# Mutations in a minibinder against a LytTR-type domain

The target is an HTH LytTR-type domain-containing protein from Cytophagales.

Target sequence: MIKINYPQSNEILFLRGDINYTEFHLVDGKKVVSSFTLLRHQEKLGGFIRVSKNHLVNPEYVEEMELFGVYASLKMANGNLLKISRRRINYVKNSISIIK

Starting binder: SKLEKRRKELARELFKIAKSADLEILVAEEYPSAIAETIDYIKNAKIVIKILKEKIKNAKSKKERKKYIRLLKLAIKVLPELIKLLKEDIKEAQ

Predicted complex (target, then binder):
């Protein structure tokens, strides 16, 4: 159960999943850690887009989708480039165009 | 109870260590049992220890590295106390 101090959706740039825990990367540069998996948080955070095994992004902070040959990345508002897994590229592209 | 007071004391120490390293820890509003609560704090202590080790490795200055080493030493002391508490929680439950 995740209740106390759960970040608001508009405070979250993206989440990064590790085997053992999840990191929330907030717009103010702070990090929140959770002992729950990325999937558990994905189920709670409606509208966030799973771009790879390890990253769940807030589409409101995606600036653009960049293509590098057969690879793609999302450029986030803070300048980070997050790789999109190859099999998810079309899914992510469609998801961003529908939401934005 | 005495175990509940100790549990909250250890959790507060862990949260203070994390906050000093610019981390916040998500905890549940309610736990189904004392055992479940203590297990979650143990998991979070291990997360904090792992992250502090990474911060030490990547520290930009000697002052910053010394800060994270101090925090790591504190976190390493909290973890066995939480494990000891878990054993007491199990005894209390049966």
């Amino acid at each position: 159960m995740i209740k106390i101090n759960y970040p608001q959706s508009n405070e979250i740039l993206f989440l990064r999943g590790d085997i053992n825990y999840t990191e929330f990367h907030l717009v103010d540069g702070k990090k929140v850690v959770s002992s729950f998996t990325l999937l558990r948080h994905q189920e709670k955070l409606g509208g966030f887009i799973r771009v790879s095994k390890n990253h769940l992004v807030n589409p409101e902070y995606v600036e653009e989708m960049e293509l590098f040959g057969v690879y793609a990345s999302l450029k986030m508002a803070n300048g980070n480039l997050l790789k999109i897994s190859r099999r998810r590229i079309n899914y992510v592209k469609n998801s961003i165009s529908i939401i934005k | 109870s005495k175990l509940e007071k100790r549990r909250k004391e250890l959790a507060r120490e862990l949260f203070k260590i994390a906050k000093s390293a610019d981390l916040e820890i998500l905890v549940a509003e309610e736990y189904p049992s004392a055992i479940a609560e203590t297990i979650d704090y143990i998991k979070n202590a291990k997360i904090v220890i792992k992250i502090l080790k990474e911060k030490i490795k990547n520290a930009k200055s000697k002052k910053e590295r010394k800060k994270y080493i101090r925090l790591l030493k504190l976190a390493i002391k909290v973890l066995p106390e939480l494990i000891k508490l878990l054993k007491e929680d199990i005894k209390e439950a049966q």

All the structures and binding outcomes described here come from computation, and none has been measured.

## Trial 1: I to F at position 47

Binder I47, in helix 2, rests against target Y21, V33 and S35. What happens when it becomes an aromatic residue?

The variant ranks far worse than the starting design, which remains the running best. The model cannot place it reliably on the target. A rigid phenyl ring may be too bulky for the space that isoleucine fills.

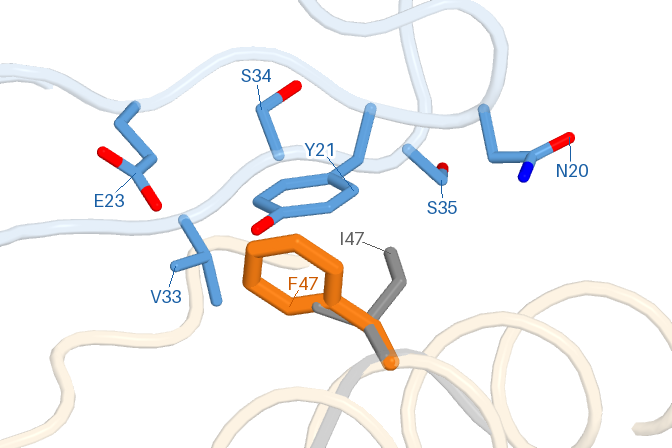
I to F at position 47, overlaid on the earlier pose near target Y21, V33 and S35, with the old side chain gray, the new one orange and target residues blue. Throughout, dashed lines are the polar contacts of just the one model drawn; the text goes by what most predictions agree on, which may be fewer bonds.

## Trial 2: E to Q at position 29

Binder E29 lies in a loop and touches target K3. Does its negative charge matter?

The mutation is computed to be neutral and is not kept. The binder adopts a different pose, in which Q29 touches target K31 and their backbones share a hydrogen bond. That shift makes the role of the charge itself hard to judge.

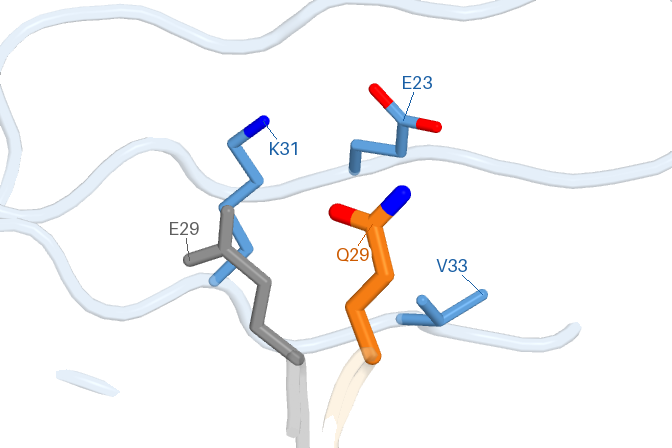
E to Q at position 29, with the old binder overlaid on the new pose near target E23, K31 and V33.

## Trial 3: V to F at position 27

Binder loop residue V27 lies against target I4, and their backbones are hydrogen-bonded. How does a larger nonpolar side chain fare?

Phenylalanine ranks worse, so valine stays. No dependable pose emerges, which leaves the cause uncertain.

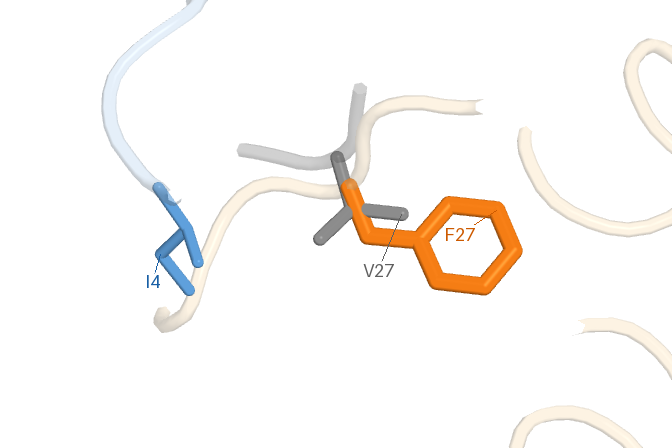
V to F at position 27, overlaid on the earlier pose beside target I4.

## Trial 4: L to V at position 26

On the binder's strand, L26 contacts target I2, Y6, F24, V32 and S34, and its backbone pairs with that of target V33. What does shortening it do?

The ranking hardly moves, and leucine is retained. V26 keeps the backbone hydrogen bond and touches target K3, Y6 and S34. Binder L23 now meets target V33, while binder E29 leaves target K3. Valine's preference for strands may offset its shorter reach.

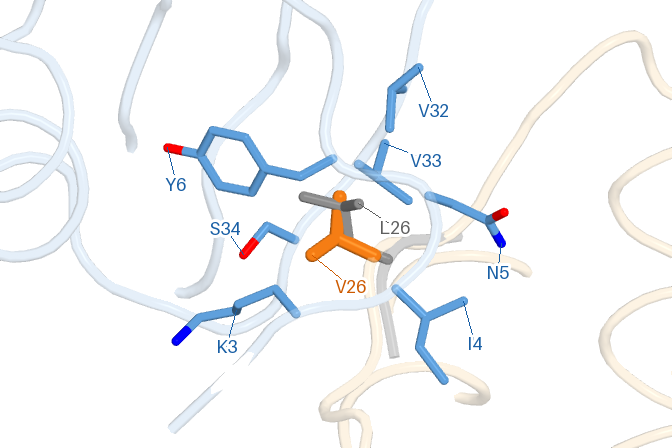
L to V at position 26, among target K3, Y6, V33 and S34.

## Trial 5: I to H at position 25

Binder I25, also on the strand, only grazes target V33. How does the design respond to histidine here?

This mutation is computed to be strongly unfavorable and is dropped. The complex has no reliable predicted arrangement, and so slight a contact does not explain the penalty. Isoleucine may help hold the binder's strand in shape, a job less suited to a polar ring.

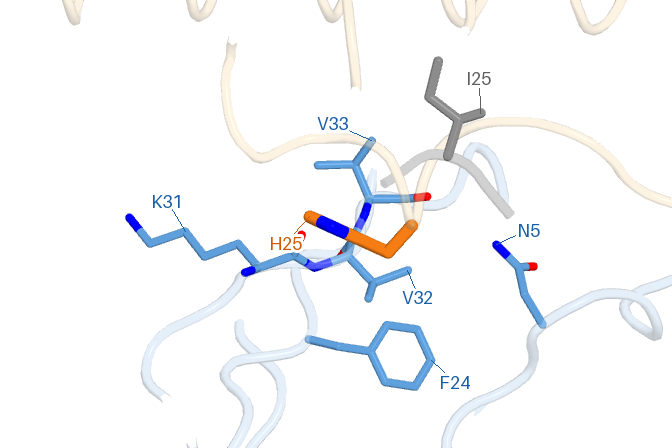
I to H at position 25, overlaid on the earlier pose near target K31, V32 and V33.

## Trial 6: L to E at position 26

Binder L26 lies on a largely nonpolar patch that includes target I2, Y6, F24 and V32. What follows if it becomes glutamate?

The design ranks worse and is set aside. Its position on the target is uncertain. A likely cost is stripping water from a carboxylate without offering it a positive partner.

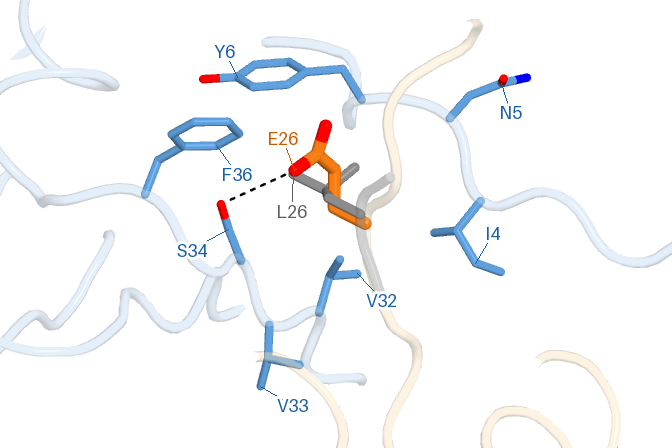
L to E at position 26, near target I4, Y6, V32 and S34.

## Trial 7: L to Q at position 74

Binder L74, in helix 3, makes no lasting contact with the target. Does a polar replacement make a difference?

The two designs rank about the same, so the running best stands. Q74 also stays off the target, which probably explains the tolerance. Elsewhere, binder L26 takes over from binder E29 in touching target K3, and E29 forms a backbone hydrogen bond with target I2.

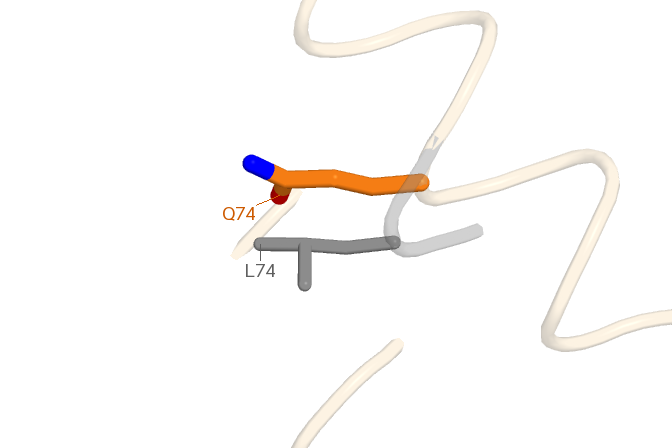
L to Q at position 74, with no target residue near enough to be drawn.

## Trial 8: L to Y at position 26

Binder L26 presents an aliphatic side chain to target Y6, F24 and their neighbors. How does tyrosine compare?

It is computed to be about as favorable as leucine and is not adopted. Y26 preserves the backbone bond to target V33 and touches target N5, Y6 and F36, while binder F15 reaches target I2. The new contacts may make up for those given up.

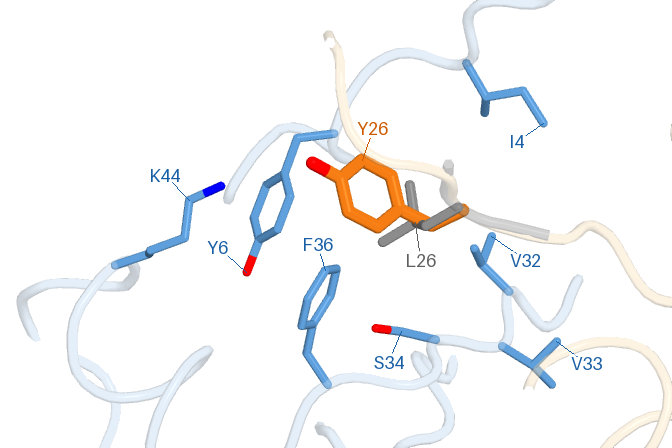
L to Y at position 26, beside target Y6, V33 and F36.

## Trial 9: L to D at position 26

Aspartate branches much as leucine does, but carries a charge. What happens when it replaces binder L26 against target Y6, F24 and V32?

The computed effect is unfavorable, and leucine stays. The model settles on no trustworthy pose. As with glutamate, an acidic group probably suits this greasy surface poorly.

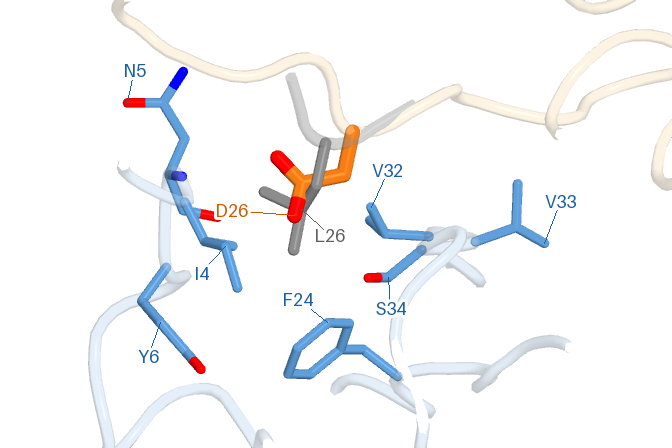
L to D at position 26, with target Y6, F24, V32 and S34.

## Trial 10: L to F at position 26

The partners of binder L26 include the aromatic target residues Y6 and F24. How does phenylalanine fare among them?

It ranks far worse and is discarded. There is no reliable structure to explain why it differs so much from tyrosine, which only adds a hydroxyl. Neither size nor hydrophobicity alone accounts for this position's preferences.

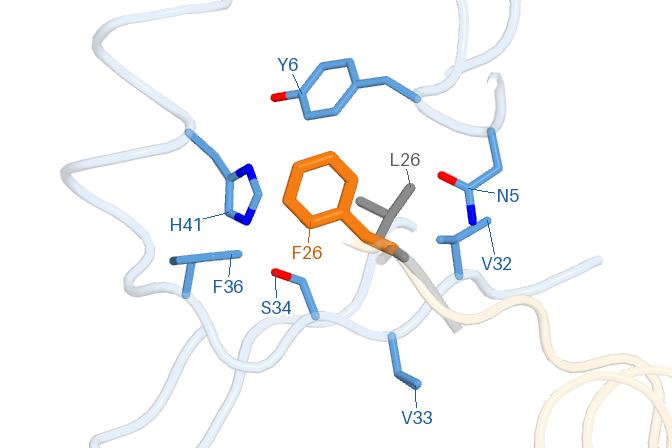
L to F at position 26, near target Y6, V32, S34 and F36.

## Trial 11: L to H at position 26

What does a smaller, polar ring do where binder L26 meets target Y6, F24 and V32?

Histidine is computed to be unfavorable, leaving the running best unchanged. The variant's placement is unresolved. Burying ring nitrogens without hydrogen-bond partners could be costly, though no contacts are available to confirm this.

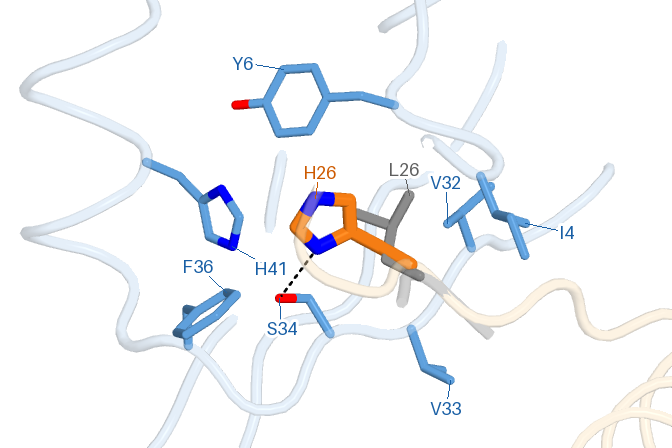
L to H at position 26, among target Y6, V32, S34 and H41.

## Trial 12: R to E at position 12

Binder R12, in helix 1, has no persistent target contact. What does reversing its charge do?

The variant ranks better and becomes the running best, so E12 is carried forward. E12 lies against target M1 and hydrogen-bonds to its backbone. Binder F15 gains contacts with target M1 and I2, and binder V27 with target K3. Glutamate probably complements the backbone donors and positive charge at the start of the target chain better than arginine does.

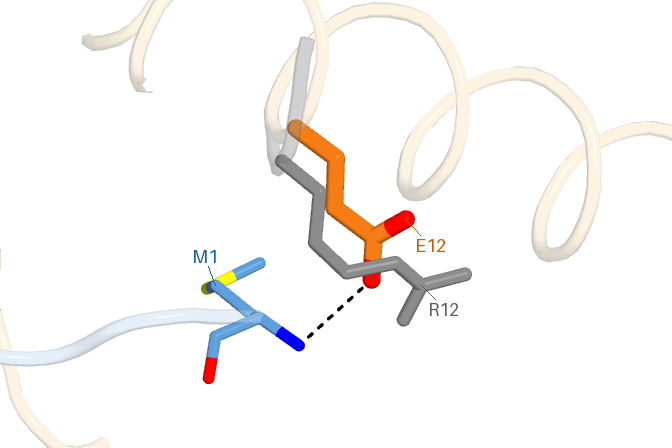
R to E at position 12, beside target M1.

## Trial 13: E to D at position 30

Binder loop residue E30 does not consistently touch the target. Does the length of this acid matter?

The ranking is essentially unchanged, and glutamate remains. D30 finds no steady partner either. A backbone hydrogen bond between binder E29 and target K3 disappears, suggesting that the design depends little on it.

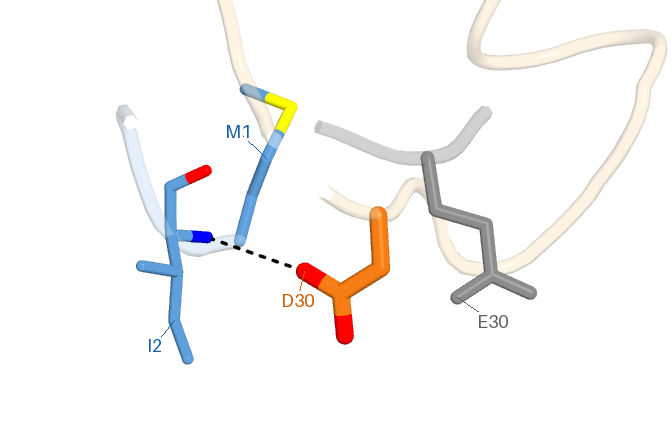
E to D at position 30, near target M1 and I2.

## Trial 14: L to D at position 26

With E12 in place, binder L26 touches target Y6, F24 and S34 and still pairs with the backbone of target V33. How does aspartate fare in this setting?

Against the running best it ranks far worse, and it is rejected. Again there is no dependable pose. The helix 1 contacts apparently cannot compensate for a charge on the nonpolar patch.

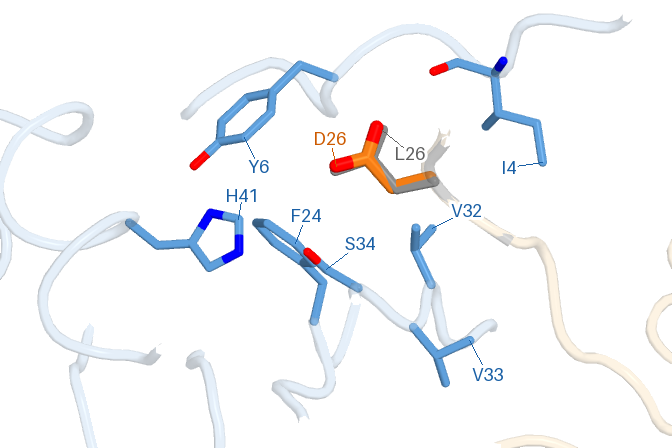
L to D at position 26, among target Y6, F24, V33 and S34.

## Trial 15: F to T at position 15

Binder F15, in helix 1, leans on target M1 and I2. What happens when a small polar residue replaces its ring?

The computed effect is neutral, and phenylalanine stays. T15 has no lasting target contact. Binder V27 and E29 also lose their links to target K3, as does binder Y41 to target M1. These contacts seem dispensable in this design.

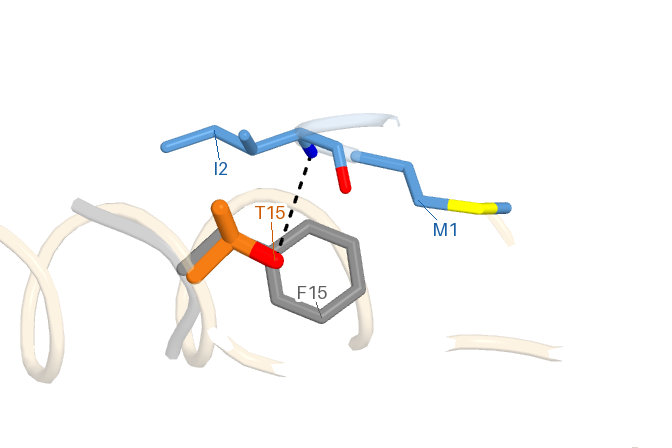
F to T at position 15, beside target M1 and I2.

## Trial 16: Y to F at position 41

Binder Y41, in helix 2, touches target M1. Does its hydroxyl count?

Without it the design ranks about the same, and the mutation is not kept. F41 has no steady contact with the target, so the touch on M1 probably contributes little.

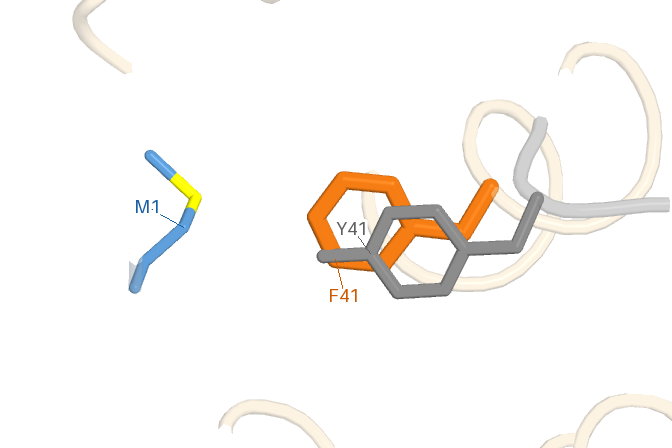
Y to F at position 41, near target M1.

## Trial 17: E to D at position 37

Binder E37, also in helix 2, just brushes target M1. What comes of shortening it?

Aspartate is computed to be neither favorable nor unfavorable, so the running best holds. D37 keeps the charge but has no regular target partner, and there was presumably little contact to lose.

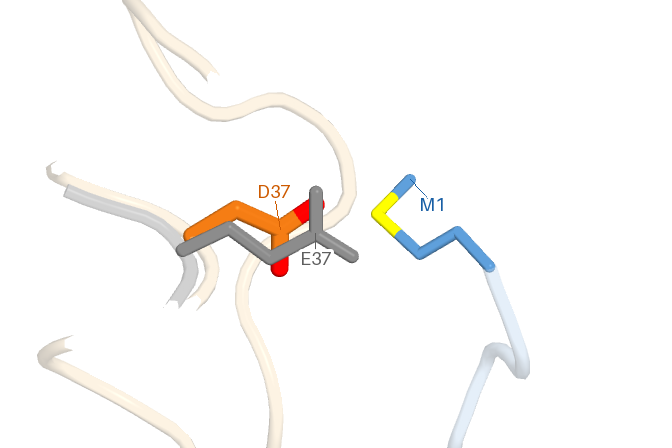
E to D at position 37, with target M1.

## Trial 18: I to E at position 51

Binder I51, in helix 2, sits against target Y21. How does a charged residue compare?

The variant ranks level with the running best and is not adopted. E51 makes no lasting target contact, and the binder takes a different pose. The rearrangement may absorb the change, so this is weak evidence that the earlier pose tolerates a charge here.

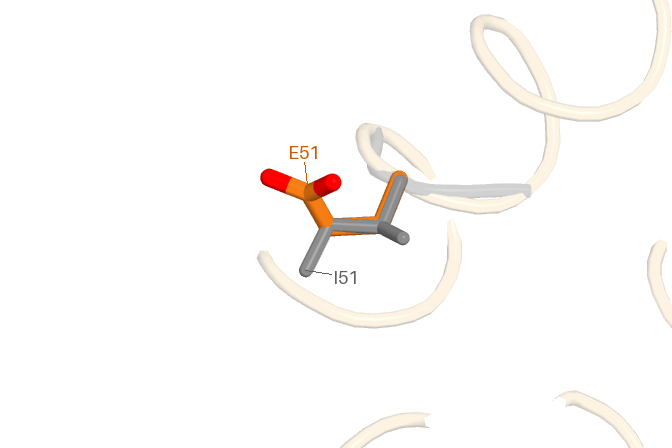
I to E at position 51, with the old binder overlaid on the new pose and no target residue close enough to be drawn.

## Trial 19: V to Y at position 27

In the running best, binder loop residue V27 contacts target K3. What does tyrosine do in its place?

The design ranks far better and becomes the running best. Y27 lies against target M1, which binder F15 releases. Binder F15 and L26 both gain contact with target I4, and binder A28 meets target F36.

The ring may give the methionine a broad surface and help neighboring residues settle. Phenylalanine ranks worse here in trial 3, but that design lacks E12, so the difference could reflect the hydroxyl, the background or both.

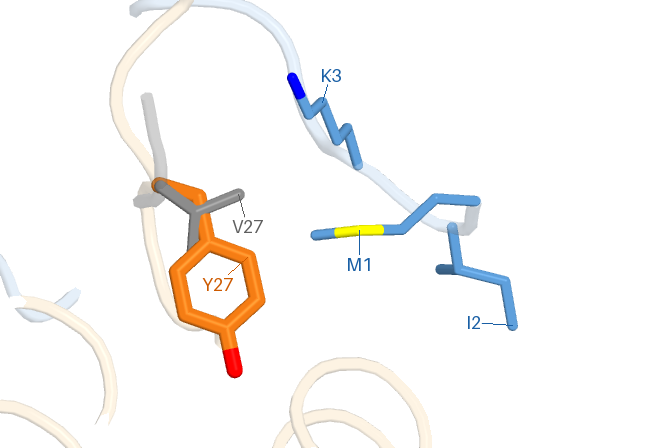
V to Y at position 27, near target M1, I2 and K3.

## The design with R to E at position 12 and V to Y at position 27

The best design overall carries these two mutations. It ranks far better than the start, and its interface is predicted with confidence.

Final binder: SKLEKRRKELAEELFKIAKSADLEILYAEEYPSAIAETIDYIKNAKIVIKILKEKIKNAKSKKERKKYIRLLKLAIKVLPELIKLLKEDIKEAQ

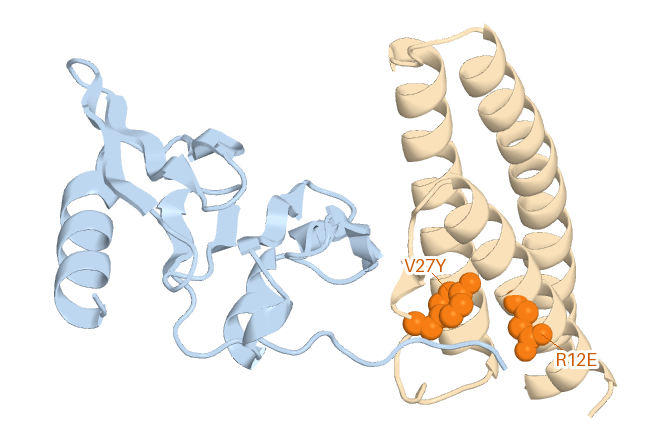
The whole final complex, with the target pale blue, the binder pale orange and the mutated side chains E12 and Y27 as orange spheres.

## What this target wants from a binder

The predictions favor a binder strand that pairs with the target's own strand. Binder E24 and L26 form backbone hydrogen bonds along target K31 to V33, and the L26 side chain covers target I4, Y6 and F24. Leucine, valine and tyrosine rank alike at position 26, whereas glutamate, aspartate, histidine and phenylalanine are computed to be unfavorable. At position 25, isoleucine is strongly preferred to histidine.

On helix 2, the models favor a branched aliphatic residue over phenylalanine at position 47, facing target Y21, V33 and S35. Around it, binder D40 hydrogen-bonds to target S35, binder K43 touches the same serine, and binder K50 forms a salt bridge with target D18, though no trial tests these residues. Binder I51 adds contact with target Y21.

At the start of the target chain, predicted binding benefits from glutamate at binder position 12 and, with that in place, tyrosine at position 27. Both touch target M1, and in the final model E12 hydrogen-bonds to the backbone of target I2. The mutations tried at binder positions 15, 29, 30, 37, 41, 51 and 74 leave the ranking about the same, although those at 29 and 51 alter the pose. Above all, the predictions favor keeping acids off the nonpolar patch, avoiding phenylalanine at positions 26 and 47, and offering the target's first residues an acidic side chain and a tyrosine ring.